Client: The site offers exposed aromatic rings alongside charged arginines, so a binder must cover greasy surface while accommodating charge. How does a minibinder manage both?

The target is an HTH deoR-type domain-containing protein from an Acidobacteriota bacterium: MNSTEMMRREILRLAGATARSAFINVRRISAFYNVPEKTVRSELTKLADENRIRLAGWDGRQVRPLAEWRNREEFVENSPEGFPVRVELVE

The starting binder is: SMKEHKAFGAIEVLMSNLFAYLAGDKKKVKNPEMKDIKKVYKEIKKILKGLTEEERKREIKYLKEVLEFLKDKPEGKELLKKIKKLD

Predicted complex (target, then binder):
Amino acid sequence: MNSTEMMRREILRLAGATARSAFINVRRISAFYNVPEKTVRSELTKLADENRIRLAGWDGRQVRPLAEWRNREEFVENSPEGFPVRVELVE
Amino acid sequence: SMKEHKAFGAIEVLMSNLFAYLAGDKKKVKNPEMKDIKKVYKEIKKILKGLTEEERKREIKYLKEVLEFLKDKPEGKELLKKIKKLD
């Protein structure tokens, strides 16, 4: 099993352990698994496209679904506004 | 290492619960012990105790980064202050 798969499993495990929803620190995950931050975010986007998770972010005041954010850069490009990230398991 | 992976996961769970509590996540507010910042701080210190100095420095750096997002909440500001004393 490669580092990206191990990382993906850990993120899903974390969400399951915290009532199907978890806030993750992308930088910390990237450093621990030695996977680029872009790859971490890309893998999260894939899981969301597969309808396995829903993504949201903290904007300084509230948690907002990704579709409500100003643009994809706040989430995908490692913008400070897109950190931390909420991962919610679908069903 | 196995110890580092276990500490990594424990900190992830704790910080996820704290962030959800302080952020007012409507879908997840289940952990009232997050109000007791002294207890949260003790749990963090316990987890960090099992790490090497280098591992501990990395975790403290990440803890401060996340807590900066929460510093306008009283609990977040207090915990950030305590974590900074570990430097």

Consultant: It lays its first and third helices against the site. All structures and binding effects here are computed, not measured. Each trial is compared with the working design, the best so far, and every change is in the binder.

Client: F19, in the first helix, rests on target F23, W58 and P84. Is F19→G positive, negative or null for affinity?

Consultant: Strongly negative, by prediction. No reliable pose emerges. Glycine probably leaves that hydrophobic patch uncovered and loosens the helix.

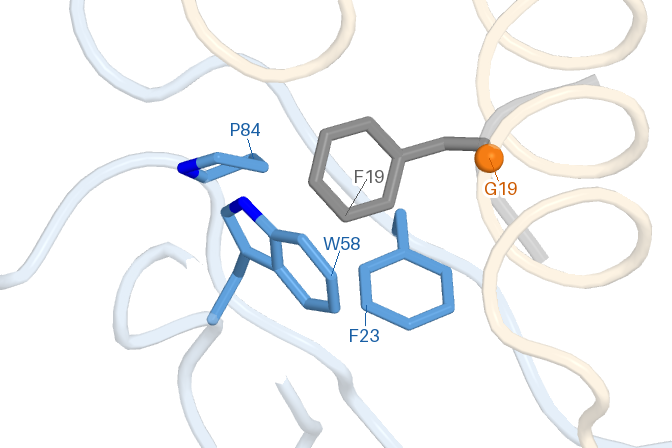
F19→G near target F23, W58 and P84, with the old side chain gray, the new residue orange and the target's residues blue. Here and below, any dashes link polar atoms that lie close in one sampled model; the text goes by what most predictions agree on, which may be fewer bonds.

Client: E12 touches target L14 and forms a salt bridge with R28. What's the verdict on E12→I?

Consultant: Unfavourable, with weaker predicted binding and an uncertain placement. Isoleucine is greasy enough for L14 but cannot balance the arginine's charge, which may explain the loss.

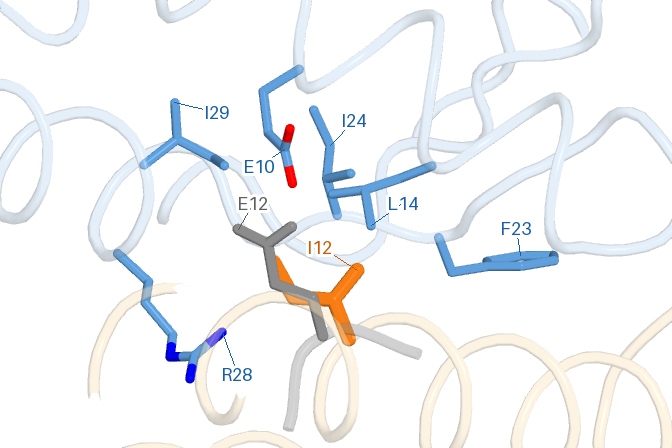
E12→I near target L14 and R28.

Client: E59, in the third helix, also pairs with target R28. Will the target be bound less tightly after E59→G?

Consultant: Yes, far less tightly in the model, which finds no convincing arrangement. Losing the salt bridge is the likely cause, perhaps compounded by glycine's flexibility.

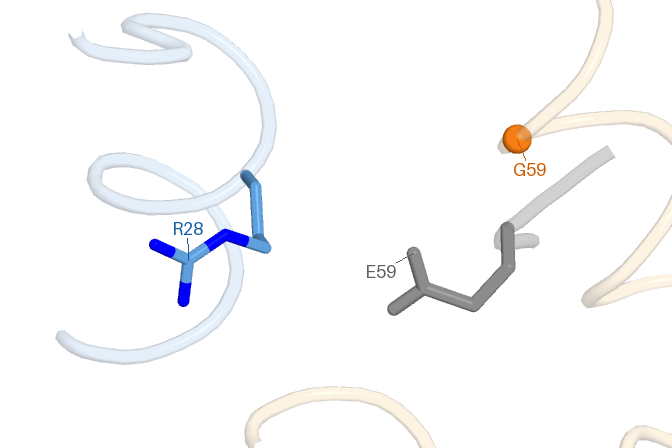
E59→G near target R28.

Client: H5 touches target F32, and A23 touches W58. F8 lies against target R28, I29, F32 and Y33, with a backbone hydrogen bond to R28. True or false: H5→N/F8→R/A23→K strengthens binding.

Consultant: False; predicted binding gets much weaker, and the pose is unresolved. An arginine in that largely hydrophobic cluster is suspect, but the three changes cannot be separated.

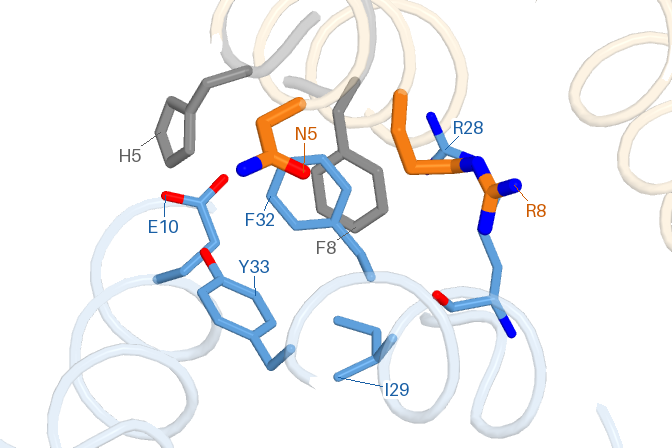
H5→N and F8→R near target R28, I29, F32 and Y33.

Client: Back to E59 and its bridge to target R28. Does E59→A bind more tightly or more loosely?

Consultant: More loosely, the model says, again without a dependable pose. Alanine suits helices, so the missing carboxylate looks important in itself.

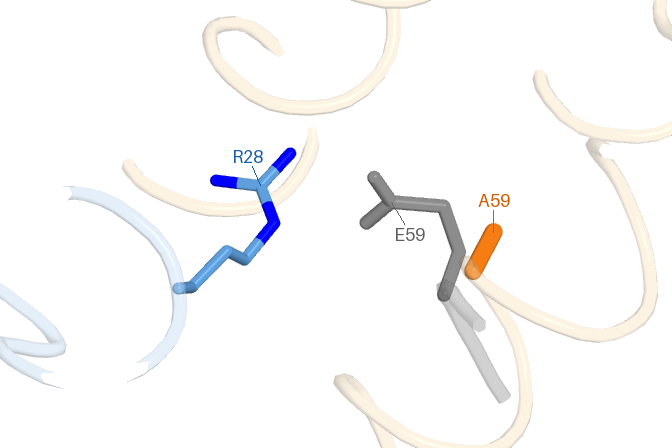
E59→A near target R28.

Client: V66, in the third helix, touches target N25. Is V66→A better, worse or the same?

Consultant: Better, as predicted, so it enters the working design. A66 touches both N25 and R28. Target Y33 trades binder F8 for H5, while target R27 loses binder Y62 and E65. The smaller, helix-friendly residue may let the helix settle closer.

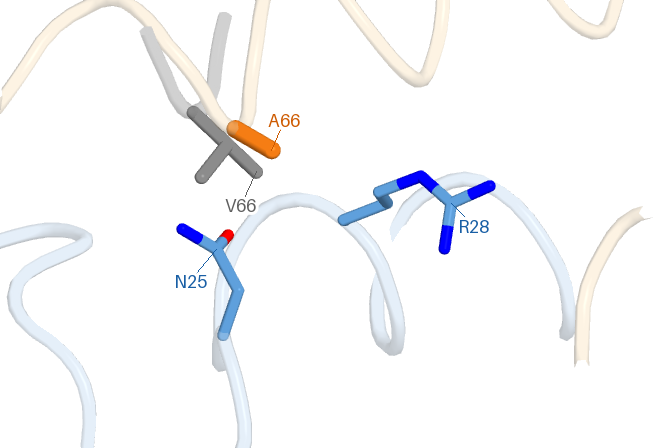
V66→A near target N25 and R28.

Client: F19 now contacts target F23 and P84. How do you rate F19→A?

Consultant: Very negative for predicted affinity, with no trustworthy pose. In this setting, a methyl group apparently cannot replace the ring.

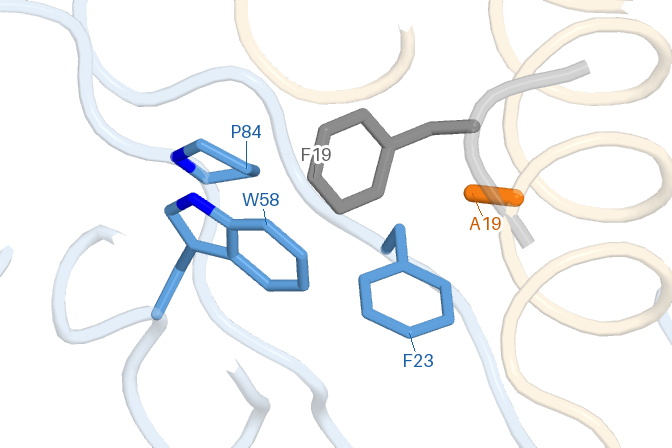
F19→A near target F23, W58 and P84.

Client: F69, in the third helix, lies on target loop residues E81, G82 and F83. Your verdict on F69→K?

Consultant: Unfavourable: modelled binding weakens. K69 retains only F83 and makes no salt bridge with E81, while binder K28 stops resting on target S21. This loop seems to prefer nonpolar cover.

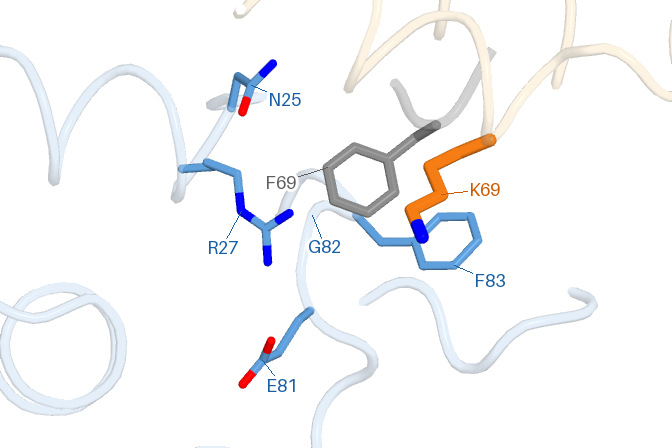
F69→K near target E81, G82 and F83.

Client: V13 touches target L14 and T18, L63 grazes R28, and E68 has no lasting partner. Does V13→K/L63→F/E68→K loosen the hold?

Consultant: Yes, binding is expected to weaken. K13 keeps only T18, and neither F63 nor K68 holds a contact. Binder H5 loses a hydrogen bond to target Y33, though other contacts appear, including binder E65's bridge to R27. Losing the packing on L14 could matter, but no change is isolated.

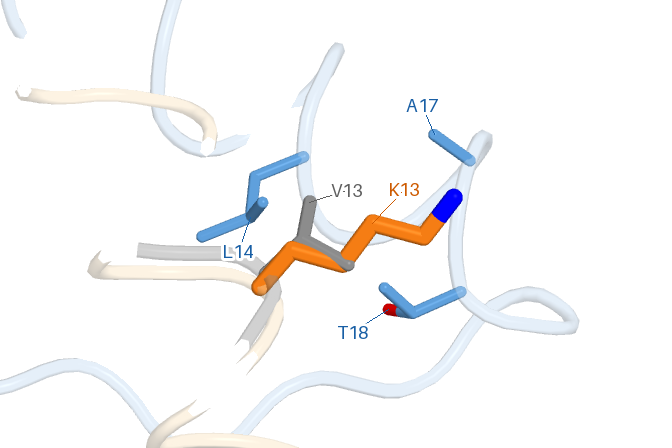
V13→K near target L14, A17 and T18.

Client: F8 currently sits against target R28, I29 and F32. True or false: F8→K strengthens binding.

Consultant: False; computed binding falls sharply, and no credible pose remains. Lysine probably fills the ring's space poorly while bringing positive charge near R28.

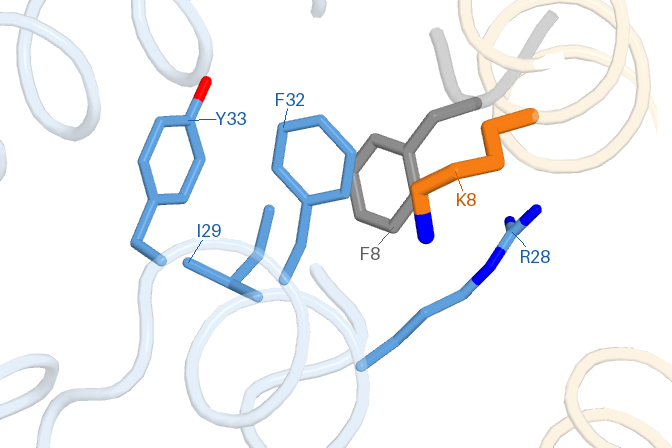
F8→K near target R28, I29, F32 and Y33.

Client: G9 skims target E10, R13 and L14; F19 touches F23 and P84; F69 touches E81, G82 and F83. Is G9→V/F19→A/F69→I tighter or looser?

Consultant: Tighter, by prediction, and all three changes carry forward. V9 still only skims its neighbours, A19 meets target F23 and W58, and I69 meets F83 and P84. Binder H5 shifts its hydrogen bond from target Y33 to E10, and binder F8 and Y62 regain Y33 and R27 respectively. Since F19→A alone is so damaging in the model, its effect evidently depends on the accompanying changes.

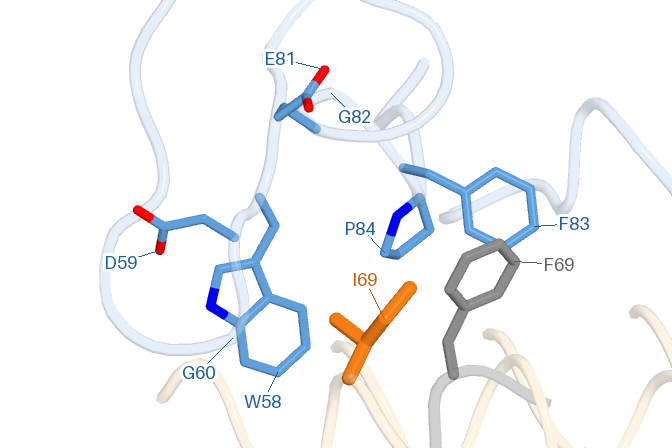
F69→I near target W58, F83 and P84.

Client: E59 still bridges to target R28. Is E59→M better, worse or the same?

Consultant: Much worse in the prediction, with no settled placement. Methionine offers length without charge. Together with glycine and alanine, it suggests that the acid is what counts.

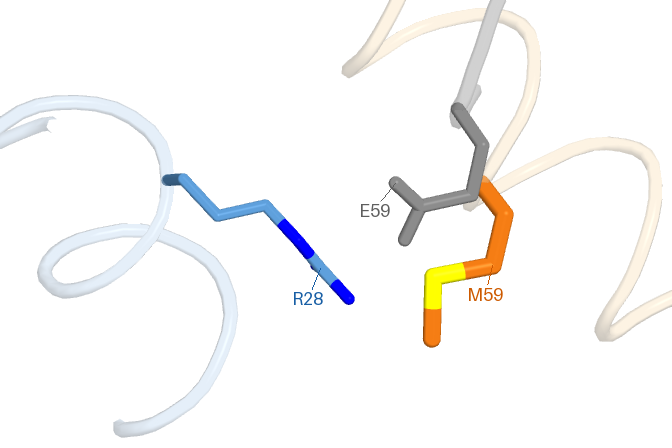
E59→M near target R28.

Client: I69 rests on target F83 and P84. Positive, negative or null for the reversal I69→F?

Consultant: Heavily negative, the model indicates. F69 touches W58, E81 and F83 but not P84, and binder L70 loses target W58. The larger ring may displace its neighbours. This isolates isoleucine's value in the present design, and both variants pairing A19 with F69 fare badly.

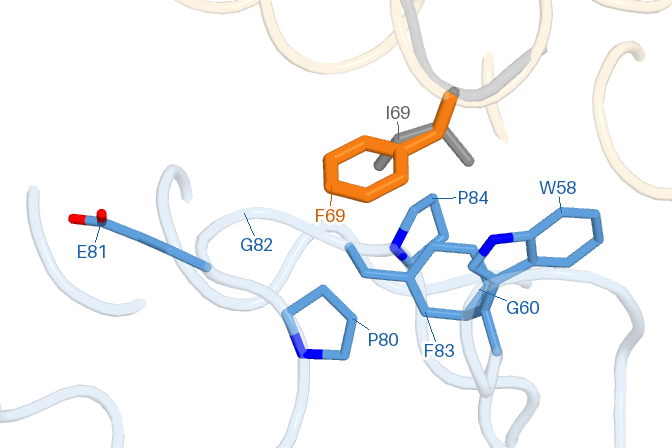
I69→F near target W58, E81, F83 and P84.

Client: F8 contacts target R28, I29, F32 and Y33; A19 contacts F23 and W58; E59 pairs with R28. What's the verdict on F8→R/A19→Q/E59→Q?

Consultant: Very unfavourable, with far weaker predicted binding and no clear pose. Removing both the ring and the acid echoes earlier losses, though the blame cannot be divided.

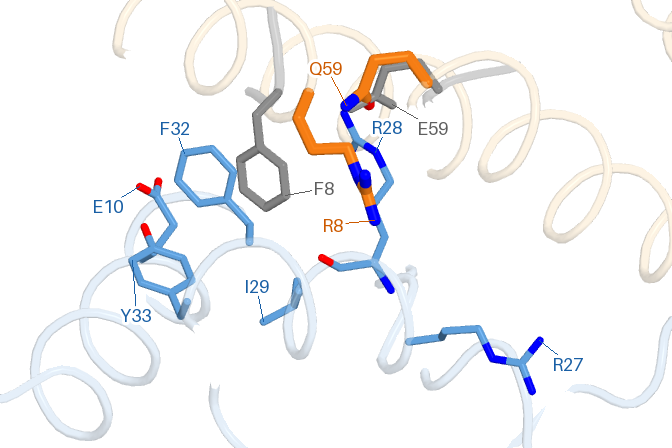
F8→R and E59→Q near target R28, I29, F32 and Y33.

Client: V9 only brushes target E10, R13 and L14. Will the target be held less tightly after V9→K?

Consultant: No, about equally tightly by computation, so V9 stays. K9 forms a salt bridge with E10 but sits near the positive R13, and binder H5 loses its hydrogen bond to E10. These effects, with packing gained and lost elsewhere, may cancel.

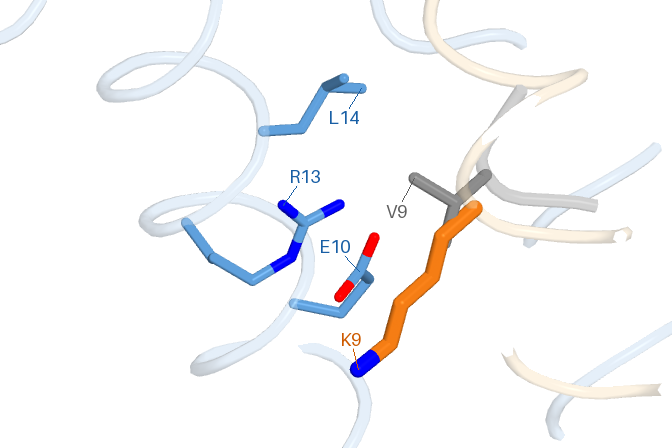
V9→K near target E10, R13 and L14.

Client: E33, in a binder loop, makes no persistent contact with the target. True or false: E33→P strengthens binding.

Consultant: True, predicted binding improves, and the change is kept. P33 has no steady contact either. Binder M15 and A66 gain target F83, I69 trades P84 for E81, and binder L70 loses W58. Proline might stiffen the loop, but the contacts don't establish a cause.

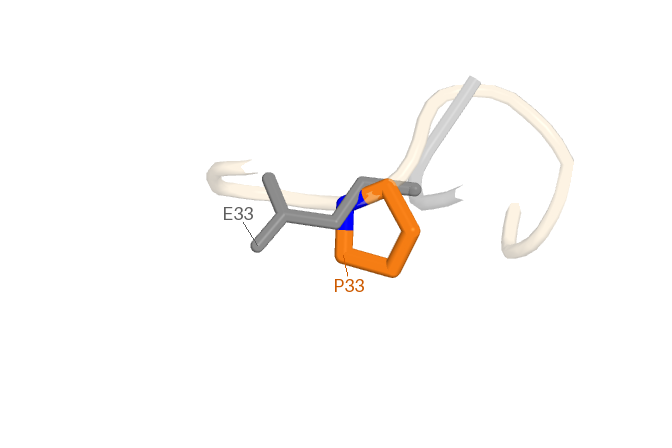
E33→P, with no target residue close enough to be drawn.

Client: Which design is best overall?

Consultant: The one carrying G9→V/F19→A/E33→P/V66→A/F69→I. It is predicted to bind far better than the start, with a confidently modelled interface.

Its sequence is: SMKEHKAFVAIEVLMSNLAAYLAGDKKKVKNPPMKDIKKVYKEIKKILKGLTEEERKREIKYLKEALEILKDKPEGKELLKKIKKLD

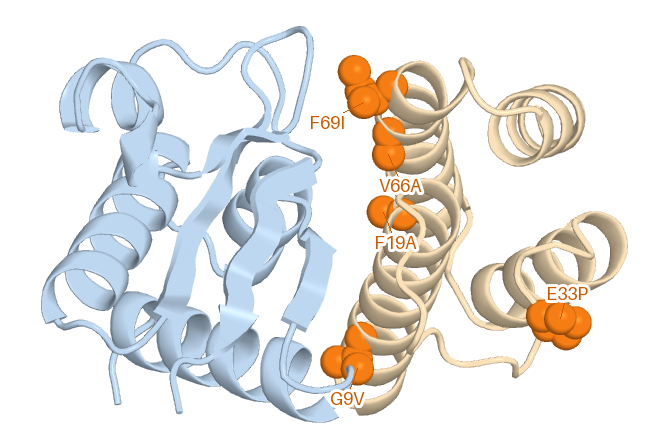
The final complex, with the target pale blue, the binder pale orange and side chains that differ from the start as orange spheres.

Client: So what does this target want from a binder?

Consultant: The predictions favour acids at binder positions 12 and 59, both pairing with target R28, and an aromatic ring at 8 against R28, I29, F32 and Y33. Around target F23, W58 and F83, they favour nonpolar residues whose sizes work together: A19 with I69, supported by M15, A20, A66 and L70. Small alanine beats valine at 66, proline helps in the loop at 33, and position 9 accepts valine or lysine.

They argue against removing either acid, putting positive charge at 8 or 69, or shrinking 19 while phenylalanine remains at 69.